Client: The target is a phage protein, or possibly one domain of it: MDQKQTAMRNKQRERQQRGDDFQAEIRRSWREIPNVWRMRIADGAGATRPGDEIVLTPEVNILAEMKRTESRRFSLDYMRPNQILGLRDFDQIIDRNLGLVFISFLNDSKGLDEAYAFRLITALIHMKKRNVNHIKLEEFQNQTVPCVLLPRLTYHEPSYDLSGVLTCYKSL

The starting nanobody is: QVQLVESGGGLVQPGGRLRLSCAASGFTSPILWMQWYRQSPGTERELVAAISSSGRNIDYGDSVKGRFTISRDNAKTTVYLEMNSLKPEDTATYYCSALDYLGQYWGRGTQVTVSS

This is the structural model for those sequences.
Amino acid sequence: MDQKQTAMRNKQRERQQRGDDFQAEIRRSWREIPNVWRMRIADGAGATRPGDEIVLTPEVNILAEMKRTESRRFSLDYMRPNQILGLRDFDQIIDRNLGLVFISFLNDSKGLDEAYAFRLITALIHMKKRNVNHIKLEEFQNQTVPCVLLPRLTYHEPSYDLSGVLTCYKSL
Amino acid sequence: QVQLVESGGGLVQPGGRLRLSCAASGFTSPILWMQWYRQSPGTERELVAAISSSGRNIDYGDSVKGRFTISRDNAKTTVYLEMNSLKPEDTATYYCSALDYLGQYWGRGTQVTVSS
Repeated sequence: MDQKQTAMRNKQRERQQRGDDFQAEIRRSWREIPNVWRMRIADGAGATRPGDEIVLTPEVNILAEMKRTESRRFSLDYMRPNQILGLRDFDQIIDRNLGLVFISFLNDSKGLDEAYAFRLITALIHMKKRNVNHIKLEEFQNQTVPCVLLPRLTYHEPSYDLSGVLTCYKSL
Repeated sequence: QVQLVESGGGLVQPGGRLRLSCAASGFTSPILWMQWYRQSPGTERELVAAISSSGRNIDYGDSVKGRFTISRDNAKTTVYLEMNSLKPEDTATYYCSALDYLGQYWGRGTQVTVSS
């Protein structure tokens, strides 16, 4: 094992921790919203899971997948096949079911810290029309793709204001 | 018409190796992922390996990690599964699968049998 292989493992570990952090931040954020029932979907041996968390509210049911990147793009390469199919299939059962991706763009060296929620089905249509497998940060910022901004909350522990998901879900 | 055609299955002794191939054709939208699944009678179909369209993301089932290698050609029309250090537990029908924007597609499967 040479130094290059060790450096690659350390980078992979750091990316895993950053993704775990975002999941925890989103889970914490739901605590501030009343009338929410939620269940974390655990990895099972030999079983594929459709997403990270199921969230039931009076307005909408959500199957949520959380991703964090240092890049200025959301890429479908971040999504495993079971996650793509899971979110899409959940979304297609009834109108109140939404397969949502929560994406964090976090790059401390570039001063980047923005997060959005978007509906996977809508994003797939957007990317298919443009024959690409990614969505640029600018498209979230200017709403070229339907999405909801998740403002960072700055007291005690890191979290987000998720109220926009519940007030704006119909436009996704 | 979408087609996924597997080849390379067969009978091999424990500790042996095989190379499976899957040729994809007829897709009208970009393929996002190519995958190998396997299923033995009486069990659920399980993921063996997956490779993204860019080749940058590769995933393996826990039971095959370190022994199997997934790869694809430059044109992304053929995916391979190199299977080394085969065990009787690897005996199954192996299915190629592709995910595009429209859905998930399956090949007919190829039998791999690992027996003394």

Consultant: All structures and binding changes here are computed by a predictive model, and none is measured.

Client: Numbering each chain sequentially, the first edit is N57R in the binder's CDR2. Asn57 has no assignable contacts, since the starting design cannot be placed reliably. Is the variant predicted to bind more strongly or more weakly?

Consultant: More strongly, so it becomes the incumbent, the design to build on. Arg57 hydrogen-bonds to the backbone of the target's Asp77 and Tyr78 and rests against Asp77. Its reach probably helps anchor CDR2, despite the positive target Arg80 nearby.

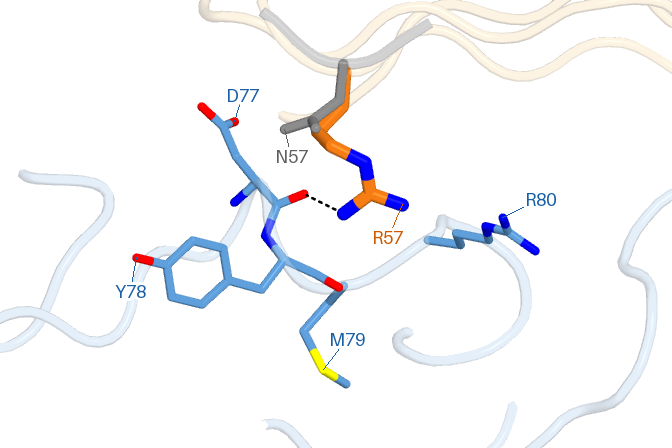
N57R near target Asp77, Tyr78, Met79 and Arg80, with the old side chain gray, the new one orange and the target blue. Throughout, dashed lines are the polar contacts of just the one model drawn; the text counts only contacts that most of the models share.

Client: In L32G+Q104L, binder Leu32 starts against target Leu76, and binder Gln104 against target Leu85. Does the pair strengthen or weaken predicted binding?

Consultant: It strengthens it, and both edits carry forward. Gly32 makes no lasting contact, while Leu104 stays on Leu85. The binder's Ser52 and Ser53 now engage target Asp77, and its Pro30 meets target Asn131. Removing bulk may let the loops settle, but neither edit can be credited alone.

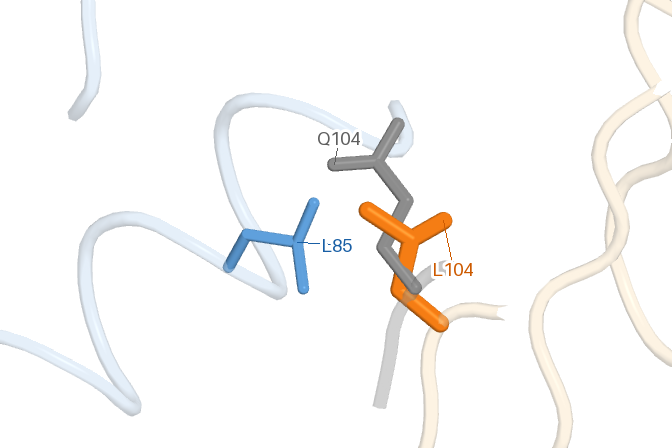
Q104L beside target Leu85.

Client: The binder's Leu99, in CDR3, nestles against target Pro81, Ile84 and Leu85. Does L99V reduce predicted affinity?

Consultant: Yes, sharply, and the model no longer finds a convincing complex. Valine is shorter and branches nearer the backbone, so it probably cannot fill this hydrophobic patch. Leu99 stays.

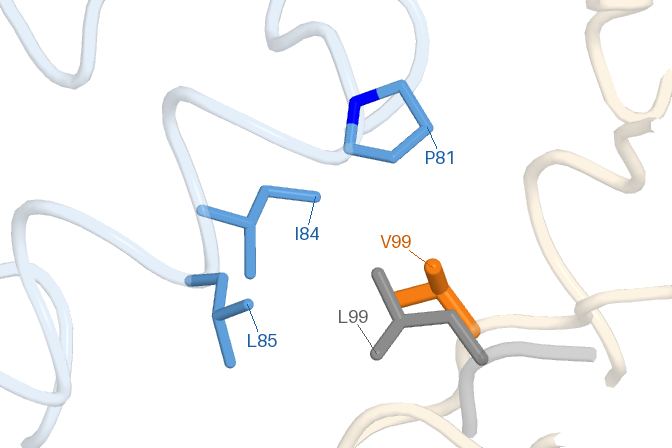
L99V by target Pro81, Ile84 and Leu85.

Client: The binder's Ser54 hydrogen-bonds to target Asp77 through both backbone and side chain. Is S54H a stronger or weaker binder in the model?

Consultant: Much weaker, so we keep serine. His54 only grazes the target's Asp77 and Asn133, and those hydrogen bonds disappear. A small hydroxyl likely fits around the carboxylate where a ring cannot.

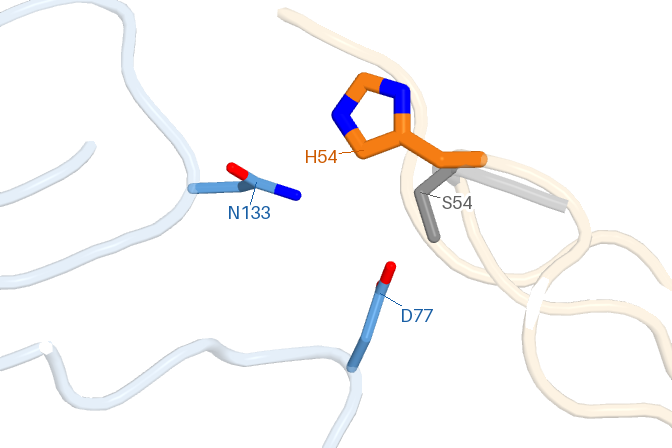
S54H near target Asp77 and Asn133.

Client: The binder's Pro30, in CDR1, lies against target Asn131. Is P30I predicted to strengthen or weaken binding?

Consultant: To strengthen it, giving a new incumbent. Ile30 keeps that contact, adds a backbone hydrogen bond to Asn131 and reaches target Val132. A freer backbone and longer nonpolar side chain plausibly outweigh the hydrogen bonds that binder Ser53 and Tyr101 give up.

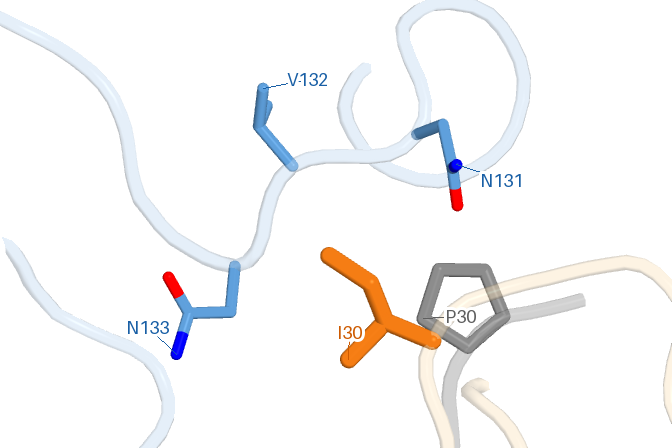
P30I beside target Asn131, Val132 and Asn133.

Client: The binder's Leu104 touches target Leu85. Does L104E lower the expected affinity?

Consultant: No, it looks steady, and the incumbent stands. Glu104 still leans on Leu85, which suggests that this contact does not require a wholly nonpolar side chain.

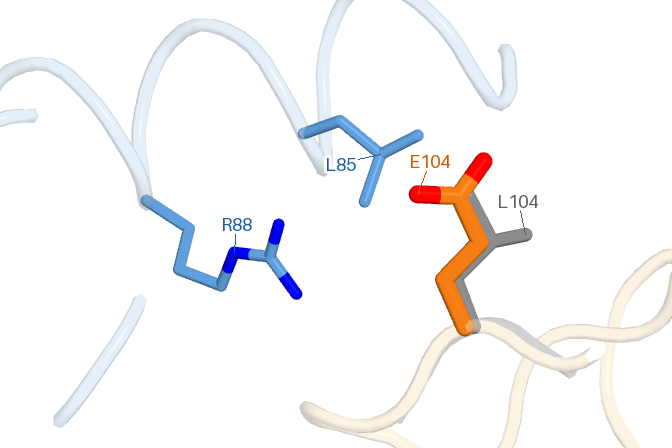
L104E near target Leu85 and Arg88.

Client: The binder's Ser53 makes a backbone hydrogen bond to target Asp77, and its Asp59 a salt bridge with target Arg80. Is S53N+D59W predicted to be stronger or weaker?

Consultant: Far weaker, with no dependable binding geometry, so both edits are dropped. Tryptophan cannot preserve the salt bridge and adds considerable bulk, but Asn53 could also be responsible.

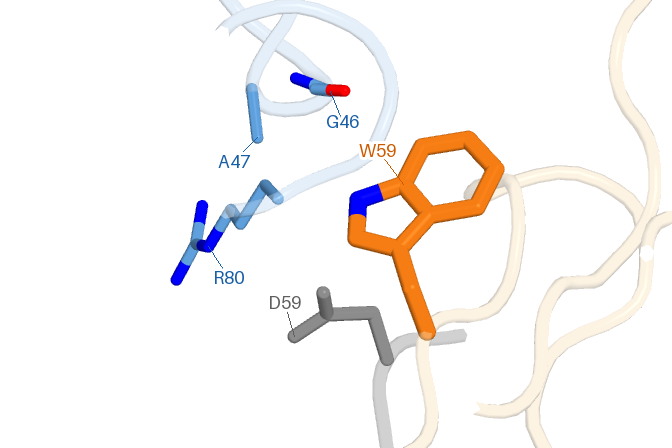
D59W near target Gly46, Ala47 and Arg80.

Client: Binder Ser29 brushes target Asn131, while binder Ile30 has its backbone bond there and touches target Val132. What does S29V+I30V do to predicted binding?

Consultant: It weakens it greatly, and neither edit is kept. Val29 has no consistent partner, and Val30 merely skims target Asn133. Losing the hold on Asn131 and Val132 is a likely cause, though either edit could bring that about.

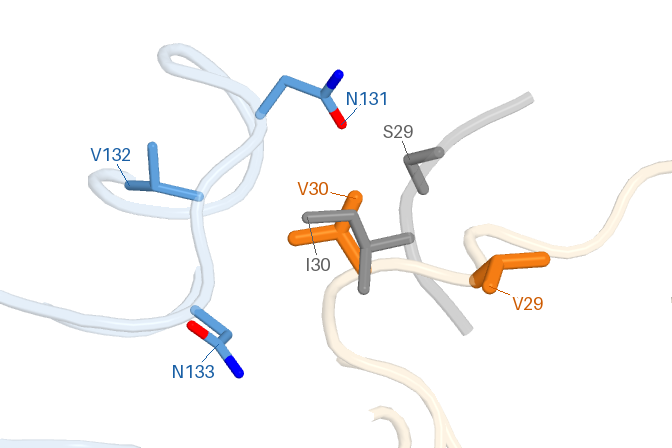
S29V+I30V near target Asn131, Val132 and Asn133.

Client: In D59Q+Y101K, binder Asp59 starts paired with target Arg80. Binder Tyr101 contacts the target's Leu76, Leu124, Met127, Lys128 and Val132, and hydrogen-bonds to the Val132 backbone. Does predicted affinity fall?

Consultant: Yes, so the incumbent remains. Gln59 makes only glancing contacts and no salt bridge. Lys101 keeps the backbone bond and adds a hydrogen bond to target Asn133, but loses nonpolar contact with Leu76 and Val132. The missing charge pair, the missing ring or both may explain it.

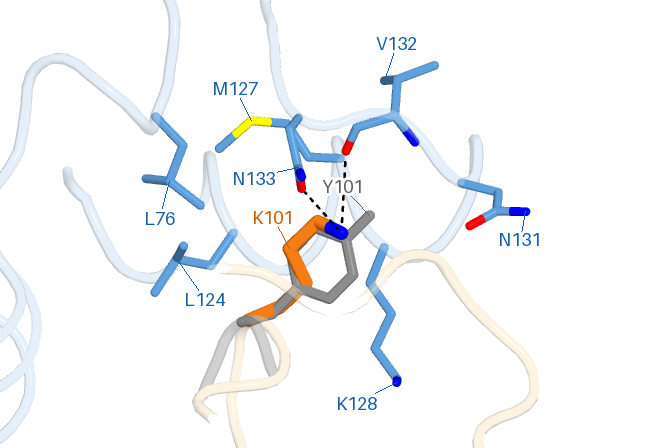
Y101K among target Leu76, Leu124, Met127, Lys128, Asn131, Val132 and Asn133.

Client: Binder Leu102 touches target Arg88 and Leu124, with a backbone hydrogen bond to Arg88, while binder Gly103 has no regular partner. Is L102F+G103N stronger or weaker in the prediction?

Consultant: Stronger, and it becomes the incumbent. Phe102 retains the backbone bond and spreads across the target's Leu124, Ile125 and Lys128, while Asn103 just brushes Arg88. The ring plausibly covers this helix better, although Asn103 might help by shaping the loop.

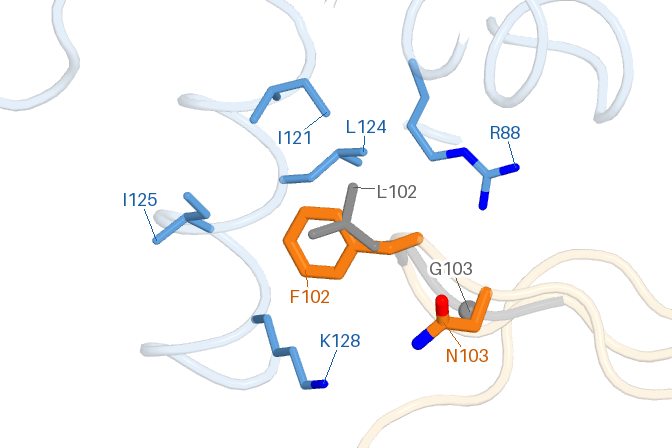
L102F+G103N by target Arg88, Ile121, Leu124, Ile125 and Lys128.

Client: D59E lengthens the binder's acid that pairs with target Arg80. Is that expected to strengthen or weaken binding?

Consultant: Neither; predicted binding is about the same, so Asp59 stays. Glu59 preserves the salt bridge and also lies along Arg80. Charge seems to matter more here than exact length.

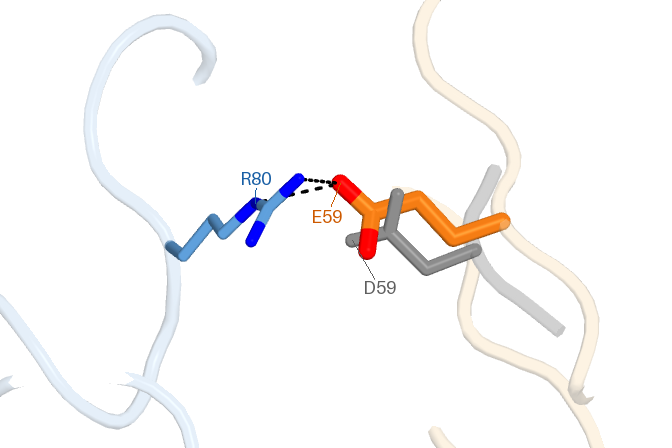
D59E beside target Arg80.

Client: Consider S53D+F102P. The binder's Ser53 and Phe102 have backbone bonds to target Asp77 and Arg88 respectively, and the ring covers target Leu124, Ile125 and Lys128. Is modelled affinity reduced?

Consultant: Yes, severely, with no credible docking left, and both edits are discarded. Proline removes the aromatic surface and constrains the backbone, while Asp53 may repel Asp77. Their effects cannot be separated.

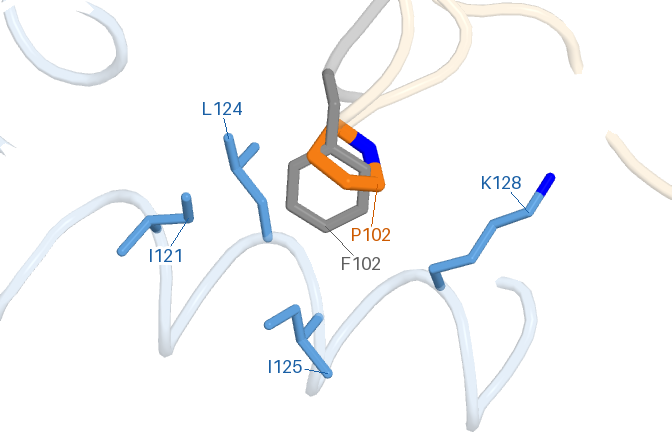
F102P near target Ile121, Leu124, Ile125 and Lys128.

Client: S53E+L104Q changes binder Ser53, with its backbone bond to target Asp77, and binder Leu104, which touches target Leu85. Is it a stronger or weaker predicted binder?

Consultant: Neither, it is about on par, and the incumbent holds. Glu53 keeps the backbone bond and meets target Asn133, despite sitting near the negative Asp77. Gln104 only skims Leu85. Both positions seem tolerant unless the effects cancel, so charge at 53 alone is a doubtful explanation for the S53D+F102P result.

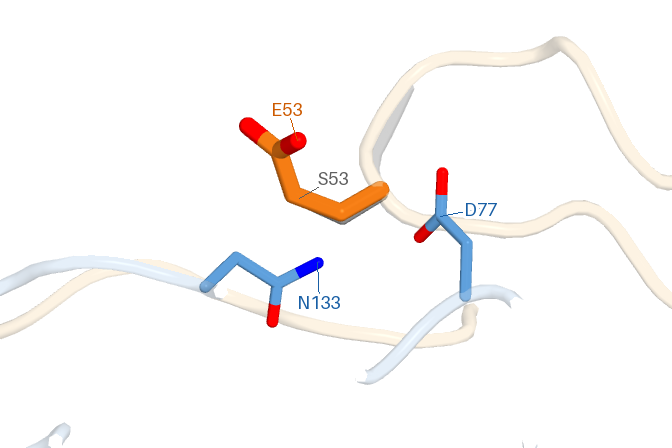
S53E near target Asp77 and Asn133.

Client: Binder Ser29 now lightly touches target Lys128 and Asn131. Is S29N predicted to strengthen or weaken binding?

Consultant: Neither, so serine stays. Asn29 settles against both residues and hydrogen-bonds to Asn131 and the Lys128 backbone. The contacts do not explain why no gain follows.

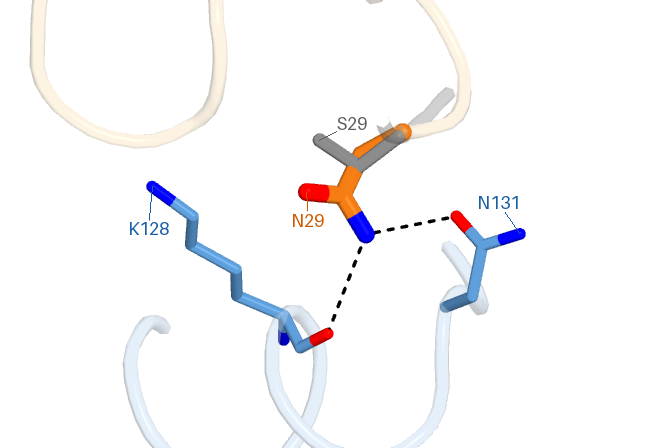
S29N beside target Lys128 and Asn131.

Client: Binder Phe102 lies over target Leu124, Ile125 and Lys128, with its backbone bonded to target Arg88. Does F102Y cost any predicted affinity?

Consultant: No, it appears level, and Phe102 is retained. Tyr102 keeps those contacts and also reaches target Ile121. The shared ring probably does the work, as the hydroxyl adds no hydrogen bond.

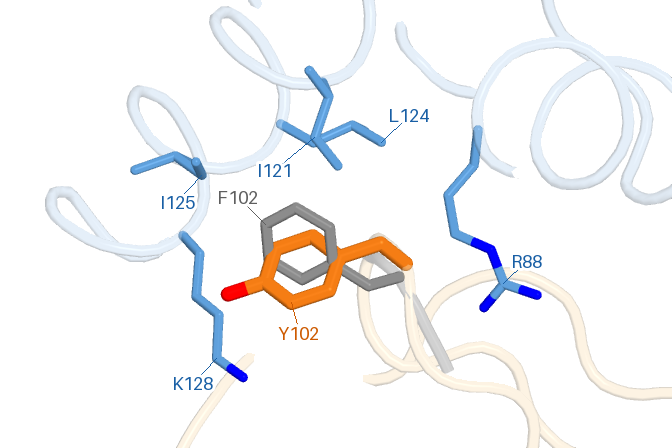
F102Y by target Arg88, Ile121, Leu124, Ile125 and Lys128.

Client: The binder's Trp33, in CDR1, rests against target Met79, Arg80 and Pro81 and hydrogen-bonds to the Met79 backbone. Is W33Y stronger or weaker in the model?

Consultant: Weaker, so tryptophan stays. Tyr33 still touches Arg80 and Pro81, but loses Met79 and bonds to the backbone of target Asp77 instead. The larger indole likely combines surface coverage with a better placed donor.

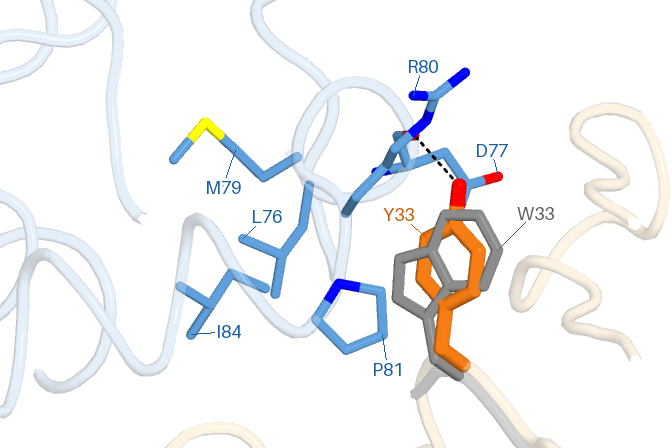
W33Y among target Leu76, Asp77, Met79, Arg80, Pro81 and Ile84.

Client: Which design is best overall?

Consultant: The one carrying L32G+P30I+N57R+L102F+G103N+Q104L, which has a confidently modelled interface and is predicted to bind far better than the start: QVQLVESGGGLVQPGGRLRLSCAASGFTSIIGWMQWYRQSPGTERELVAAISSSGRRIDYGDSVKGRFTISRDNAKTTVYLEMNSLKPEDTATYYCSALDYFNLYWGRGTQVTVSS

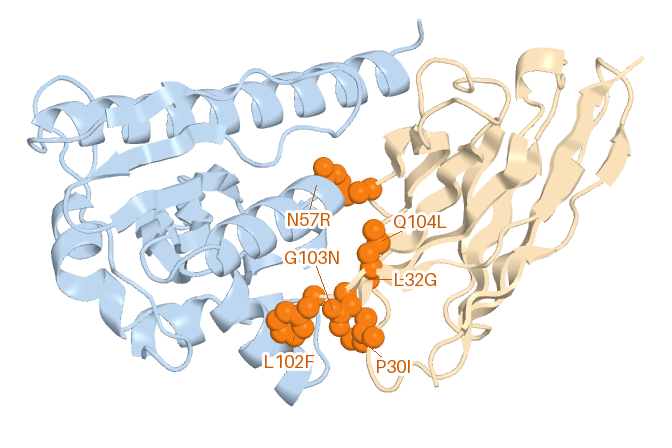
The final complex, with the target pale blue, the binder pale orange and side chains that differ from the start as orange spheres.

Client: What does this target want from a binder?

Consultant: The predictions favor nonpolar side chains from CDR3 on its helices. Binder Leu99 fits target Pro81, Ile84 and Leu85, binder Tyr101 spans target Leu76 and the Leu124 to Val132 region, and Phe or Tyr at 102 covers target Leu124, Ile125 and Lys128. In CDR1, they favor Ile30 against target Asn131 and Val132, and Trp33 along target Met79 to Pro81.

Around target Asp77, they favor hydrogen bonds from the binder's Ser52, Ser54, Arg57 and the backbone at 53. An acid at binder position 59, Asp or Glu, suits target Arg80, while binder Asp100 pairs with target Lys128.

They argue against shortening binder Leu99, putting histidine at 54 or shrinking Trp33 to tyrosine. More tentatively, since these edits come in pairs, avoid valines at 29 and 30, Asn or Asp at 53, a neutral residue at 59, lysine at 101 and proline at 102. Binder position 104 looks permissive, and extra hydrogen bonds from 29 bring no predicted benefit.